Client: What surface of the target does this binder cover?

Consultant: The target is an aldehyde dehydrogenase from a Rhodospirillaceae bacterium. The binder, an 83-residue helical miniprotein, lies over a long loop and a pair of tryptophans. Every structure and binding outcome here is a computed prediction, with no assay behind it.

Client: The target sequence is: MSKEITRRAFVKSILDDRPENLAVVAGLGSPCWDTAAAGDDPKNMYVWGAMGGAAMIGYGVAQAQKDRRILVITGDGEMMMGMGAFSTIAWHPVPNLAILVLDNGRFGETGAQPTHTSGPANLGALAAASGIEKVRTISDPNETEGLKPFLFEEAGPVVAVAKIKYEKLKFVLPSSSGTFLKDRFRTEMLGIDGATLP

The starting binder is: NKVERIRAALQRLLDEFPEEFAERAARIIMAFLQRAEENPDDPASEEQLERFKEALKKLVGGAGEEMEEAIDKTIEEIREAMS

The two are predicted to dock like this:
Amino acid sequence: MSKEITRRAFVKSILDDRPENLAVVAGLGSPCWDTAAAGDDPKNMYVWGAMGGAAMIGYGVAQAQKDRRILVITGDGEMMMGMGAFSTIAWHPVPNLAILVLDNGRFGETGAQPTHTSGPANLGALAAASGIEKVRTISDPNETEGLKPFLFEEAGPVVAVAKIKYEKLKFVLPSSSGTFLKDRFRTEMLGIDGATLP
Amino acid sequence: NKVERIRAALQRLLDEFPEEFAERAARIIMAFLQRAEENPDDPASEEQLERFKEALKKLVGGAGEEMEEAIDKTIEEIREAMS
Repeated sequence: MSKEITRRAFVKSILDDRPENLAVVAGLGSPCWDTAAAGDDPKNMYVWGAMGGAAMIGYGVAQAQKDRRILVITGDGEMMMGMGAFSTIAWHPVPNLAILVLDNGRFGETGAQPTHTSGPANLGALAAASGIEKVRTISDPNETEGLKPFLFEEAGPVVAVAKIKYEKLKFVLPSSSGTFLKDRFRTEMLGIDGATLP
Repeated sequence: NKVERIRAALQRLLDEFPEEFAERAARIIMAFLQRAEENPDDPASEEQLERFKEALKKLVGGAGEEMEEAIDKTIEEIREAMS
């Protein structure tokens, strides 16, 4: 019987304890569904149409919203596609950014190859090699409480990799996050720094 | 409100998609919802609704008449929510 982090419960546990000033940027795919399933919050932003872009979008939001803590919740596949973000964030760090990678250890839609020995360690190692000084990897559900101060309070940028169980769960359509999206009508400003695709 | 009724109808439809299509269907649905949220009093033109319907039907291809009927029913529910 493995002690594996179950994705939906883990994200709910994190977000149930969210501080008042937290805004969440949820990446394409499972992170959006998991964030939506944790409950409606007008400070959730759900990223669509920018595969691999959640970290850079969160970085831009962190630059624009200095009085808020920005938590990016993304998957290992999306983060790998946008790994250049680690270098950009490390060279121009912001204290209010946390990135949480939900790493299910699988490549491809078929799940044909186990990747837990190469996937989770690789993302943490890639973040560190890119210059991110504060990196943690967890794989046991009992580490969840200890991760929360790292995600919510530790001066950023911080990167956490959570090794999660592969699960097929119902998709939960996000509630309207129009308030957060409307506050970001100036997204083009964020792209001017060369950190965000247009 | 109109957008909430549309979301509820689309959640029910998404629950009916076969597993192999569900992620792609969710992406198409989310793109539609995000555009609908930009104008809550007039969430979609008929042209936008027809494009959405065709994208969903194209996704399932010939997967079965039941899924295409579910899509058509949901599109009519959306039209009713917008009226």

How do they meet?

Consultant: The binder's first two helices make the contacts. Its Q11 hydrogen-bonds to the backbone of target F171 and L173, and L14 rests on both. Binder M30 lies against target W33, W48, L173 and P174, while E19 forms a salt bridge with target K168. This is our initial working design, and each mutant is built on and compared with the working design of the moment.

Client: What happens with binder edits E19→F, L33→R and Q34→K?

Consultant: Predicted binding is about the same, so the working design stays. R33, where leucine only grazed target L173, hydrogen-bonds to the target backbone from P174 to S176, and binder E23 gains backbone bonds too, though near the like charge of target E109. However, F19 gives up the salt bridge to target K168, and K34 leaves target W48. Gains and losses may cancel.

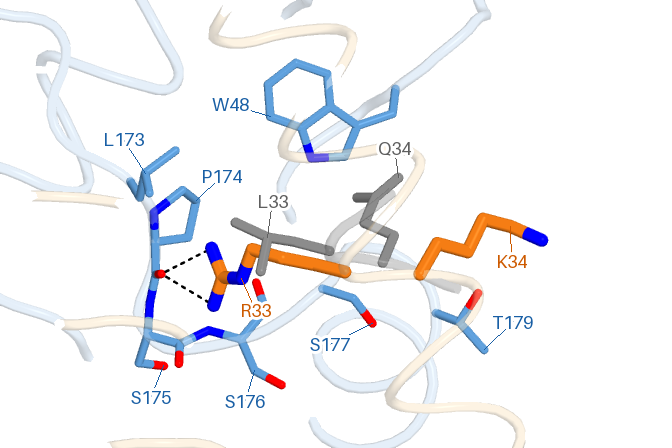
L33→R and Q34→K near target W48 and P174 to S177, with old side chains gray, new ones orange and target residues blue. The close-ups each come from a single predicted structure, whose polar contacts are dashed; the discussion ignores those that don't recur across predictions.

Client: And E19→K, E23→D and R27→A?

Consultant: This mutant is predicted to bind more weakly, and is set aside. It has no reliable pose, so I can only reason from the old contacts. Lysine puts a positive charge where E19 paired with target K168, while the other edits shorten side chains that rested on target F171 and W48.

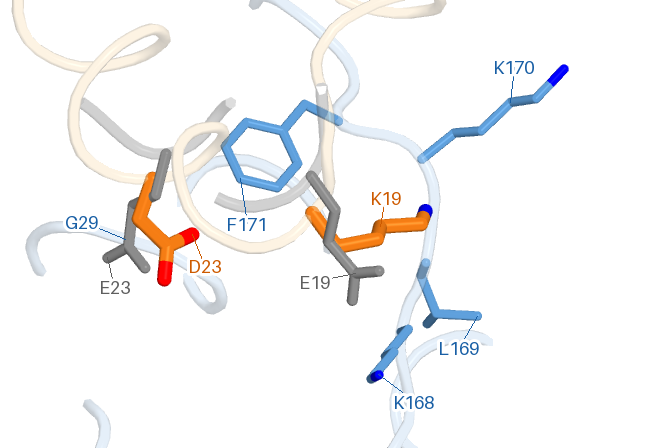
E23→D and E19→K beside target K168, K170 and F171.

Client: What about R7→N, R27→L and Q34→M?

Consultant: Predicted affinity is essentially unchanged, and the edits are not kept. N7 trades arginine's contact with target S175 for a hydrogen bond to the backbone of P174. L27 and M34 both lean on target W48, as their predecessors did, which suggests that this ring accepts different aliphatic neighbors.

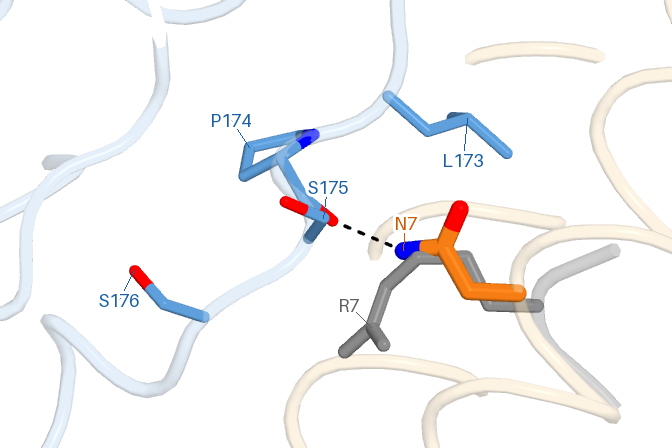
R7→N beside target L173, P174 and S175.

Client: How do R7→T, R27→G and M30→R fare?

Consultant: They are predicted to weaken binding, so we pass them over. No dependable placement emerges. Arginine at 30 plausibly brings a charge into the nonpolar patch around target W33 and W48, while glycine at 27 removes a side chain from W48 and may loosen the helix. Threonine also shortens the reach toward target S175.

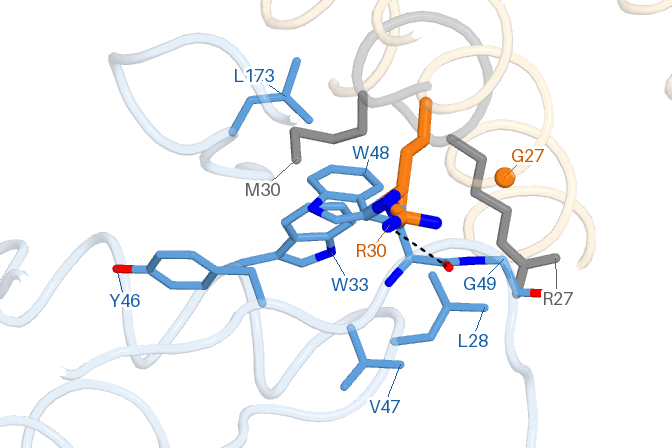
M30→R and R27→G near target W33, W48 and L173.

Client: Suppose we make L10→M, A22→L and Q34→M.

Consultant: Predicted binding holds level, and the working design stands. M10 just brushes target L173, as leucine did, and L22 takes over alanine's contact with target F171. M34 this time finds no lasting partner, whereas glutamine touched target W48. The extra nonpolar bulk seems to reach nothing new.

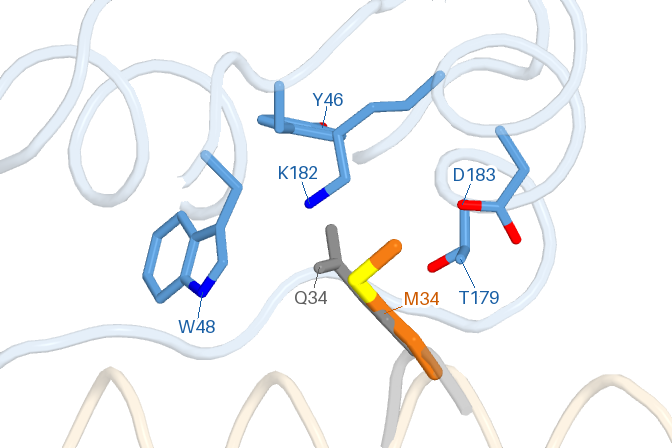
Q34→M near target Y46, W48 and K182.

Client: What do A26→V and Q34→L do?

Consultant: Predicted binding is stronger, and this becomes the working design. V26 touches target W33 and F171, as alanine did. L34 keeps target W48, adds F180 and makes a backbone hydrogen bond to K182. Binder M30 and E37 also reach F180, and R7 meets target L173. Wider coverage of nonpolar surface may explain the gain, though neither edit is tested alone.

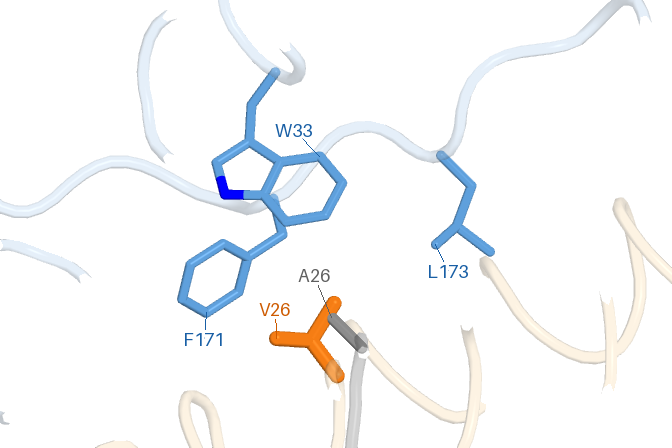
A26→V beside target W33, F171 and L173.

Client: From there, what about E19→Q and E23→K?

Consultant: Predicted affinity is much lower, with no trustworthy pose, and both edits are dropped. Glutamine cannot form a salt bridge with target K168. E23 lay on target F171 and hydrogen-bonded to the backbone of G111, and lysine cannot accept such a bond. Losing both acids near the target's lysines may be the problem.

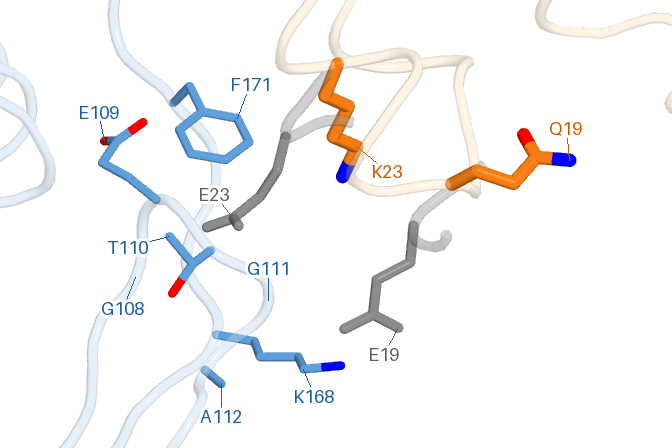
E23→K and E19→Q laid onto the working design's pose, near target G111, K168 and F171.

Client: And E23→D with L33→P?

Consultant: The pair is predicted to weaken binding and is discarded. The shorter D23 loses the bond to target G111 and only skims F171. P33 loses leucine's light touch on target P174, and a mid-helix proline could distort the helix. The binder shifts, with A22 coming off target F171, M30 off F180 and L34 off W48.

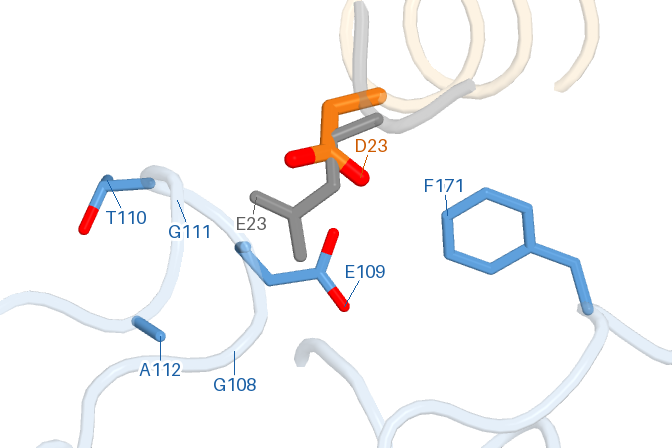
E23→D beside target E109, G111 and F171.

Client: What comes of L14→Q, R27→H and E37→L?

Consultant: Predicted binding is weaker, so nothing carries forward. Q14 still touches target F171 but loses L173, and H27 gives up arginine's bond to the backbone of target E109. L37 keeps target F180 and adds S176. The pose moves, bringing binder L33 onto target L173 and easing E19 off K168. A polar residue at 14 may suit its oily neighbors poorly.

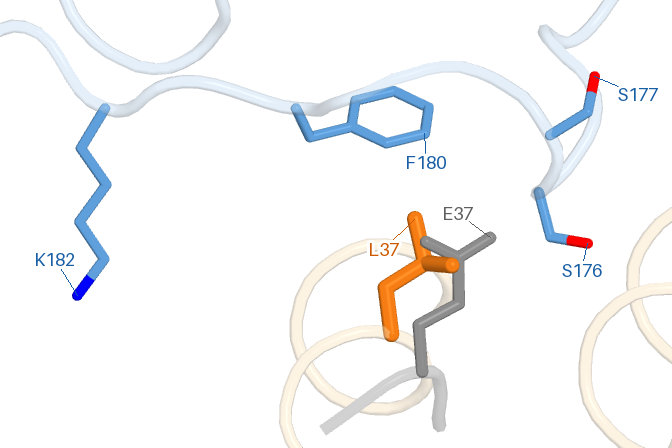
E37→L beside target S176, S177 and F180.

Client: How about L10→M, D15→L and E37→D?

Consultant: That mutant is predicted to bind far more weakly and is rejected. Its placement is uncertain, and the old contacts explain little: L10 and D15 hardly touched the target. Possibly removing the acid near target K170 matters, or D37 is too short to rest on target F180.

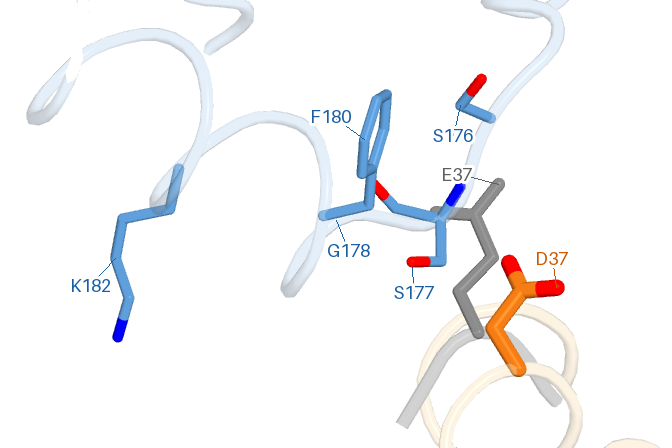
E37→D near target S176, F180 and K182.

Client: And E4→R, L14→Q and D15→Q?

Consultant: Predicted affinity is sharply lower, so the working design remains. No pose is credible. Glutamine again replaces the leucine lying on target F171 and L173. E4 and D15 made only faint contacts, but replacing them makes the binder more positive, which may be unwelcome beside the loop's lysines.

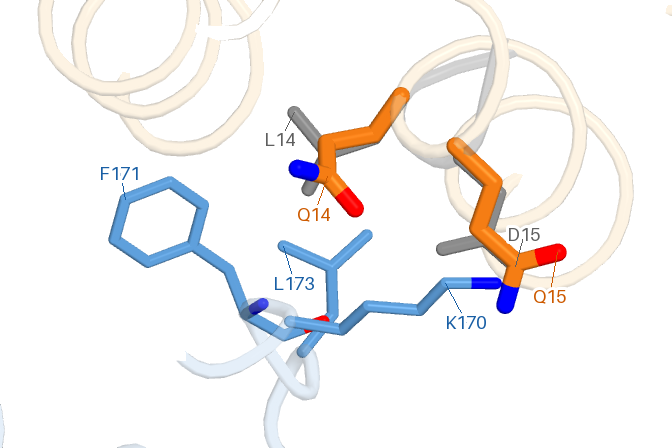
L14→Q and D15→Q laid onto the working design's pose, beside target K170, F171 and L173.

Client: What is the result of R7→L, V26→A and M30→Q?

Consultant: Predicted binding is much weaker, without a settled pose, and we keep none of them. R7 lay along target L173 and S175, and V26 on W33 and F171. M30 spanned target W33, W48, L173, P174 and F180, so a polar amide there is a reasonable suspect, although the edits cannot be separated.

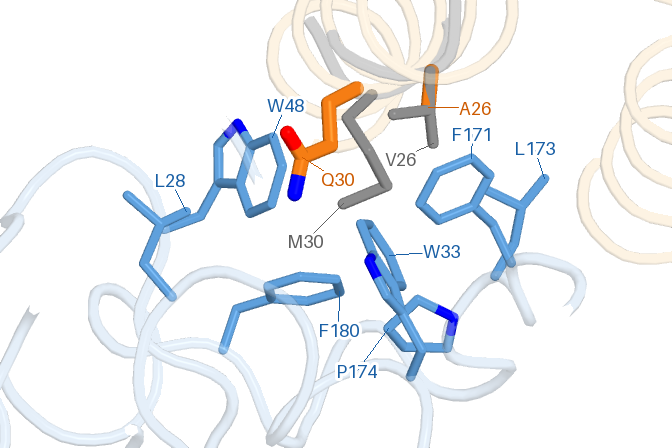
M30→Q and V26→A laid onto the working design's pose, among target W33, W48, F171 and L173.

Client: What about E4→L, A31→P and E37→L?

Consultant: Together they are predicted to strengthen binding, giving a new working design. P31 meets target W48, which alanine did not, and proline rings often stack well on aromatics. L37 leaves target F180 to lie along P174 to S177, while L4, like glutamate, merely brushes S175. Binder L33 settles onto target L173 and P174, though M30 loses L173 and F180, and R7 loses S175. E37→L also appeared in a weaker mutant, so its company evidently matters.

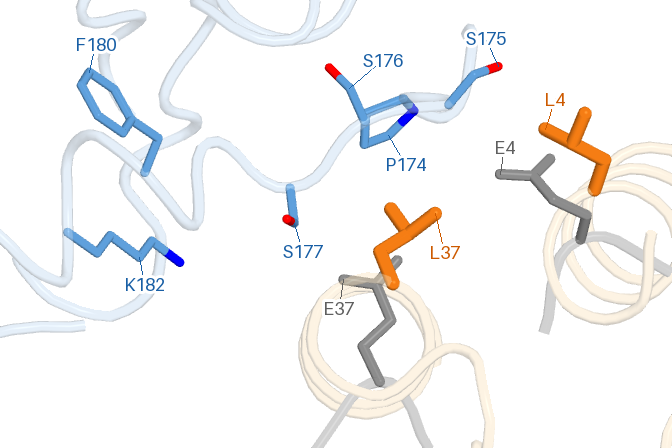
E37→L and E4→L near target P174 to S177 and F180.

Client: On that design, what do D15→W, E23→W and L37→V do?

Consultant: Predicted affinity is far lower, and they are left behind. W23 spreads from target F171 onto G29, W33, G108 and E109, and W15 bonds to the backbone of F171. Yet binder Q11 loses its own bond there, the salt bridge from D15 to target K170 disappears, and V37 retains only target S176. The added bulk apparently cannot make up for those losses.

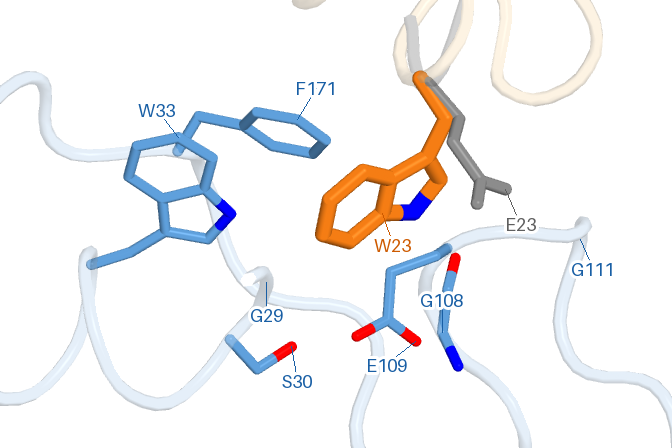
E23→W beside target G29, W33, E109 and F171, with the old binder laid onto the new pose.

Client: And R7→L, V26→A and P31→A?

Consultant: These are predicted to weaken binding greatly, so the working design is unchanged. With no convincing pose, the reasons are guesses. Leucine cannot make arginine's side-chain hydrogen bonds, and R7 was bonded to the backbone of target L173. The alanines trim side chains that touched target W33 and W48.

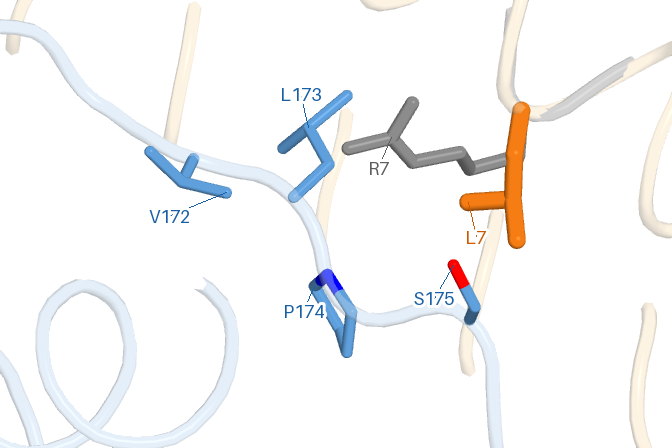
R7→L laid onto the working design's pose, beside target L173, P174 and S175.

Client: What happens with A8→E, V26→A and A63→V?

Consultant: This mutant is predicted to bind more tightly and becomes the working design. A26 touches target W33 and F171, where valine had come to touch only W33, and binder E19 stops lying against target K168 but keeps its salt bridge. Positions 8 and 63 have no lasting target contact before or after, so the contacts hardly explain the gain. V26→A alone is thus unlikely to account for the earlier losses.

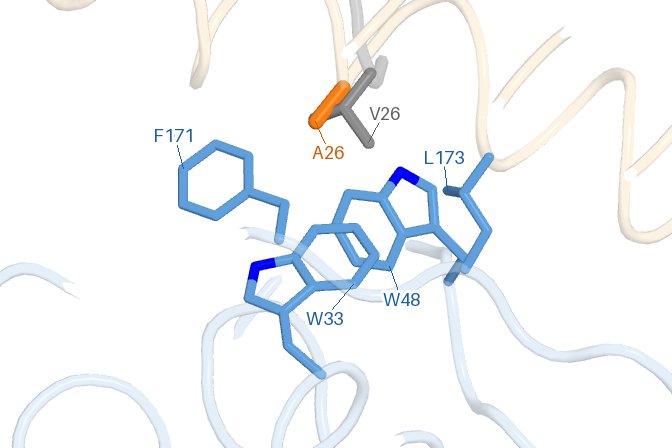
V26→A beside target W33, F171 and L173.

Client: Which design is best overall?

Consultant: That last one, whose predicted binding is far stronger than the start's, with a confidently modelled interface. It carries E4→L, A8→E, A31→P, Q34→L, E37→L and A63→V, with position 26 back to alanine.

Its sequence is: NKVLRIREALQRLLDEFPEEFAERAARIIMPFLLRALENPDDPASEEQLERFKEALKKLVGGVGEEMEEAIDKTIEEIREAMS

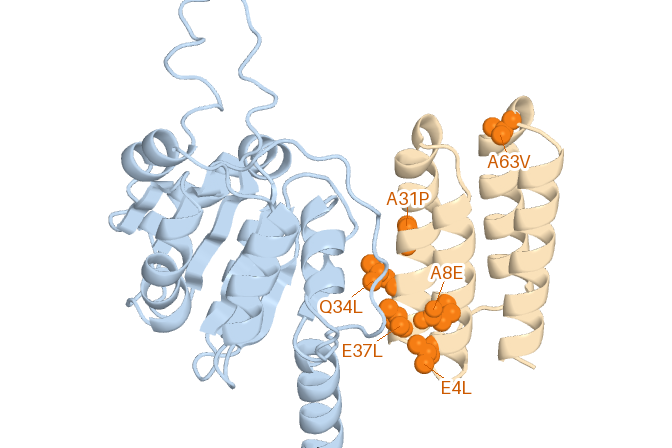
The final complex, with the target pale blue, the binder pale orange and side chains that differ from the start as orange spheres.

Client: So what does this target want from a binder?

Consultant: The predictions favor a nonpolar center. Binder L14, A22, A26, I29 and L33 cover target F171 and L173, with alanine sufficient at 26. M30, P31 and L34 gather around target W48, and L37 follows the loop from P174 to S177. Around that center they favor hydrogen-bonding side chains, R7 and Q11, on the loop's backbone, and acids at 15, 19 and 38 facing target K170, K168 and K182, along with glutamate at 23.

They disfavor polar residues at 14 or 30, leucine at 7, proline at 33, shorter side chains at 37, and replacing D15 or E23. Since edits always came in groups, those warnings describe patterns, and no single edit's effect is established.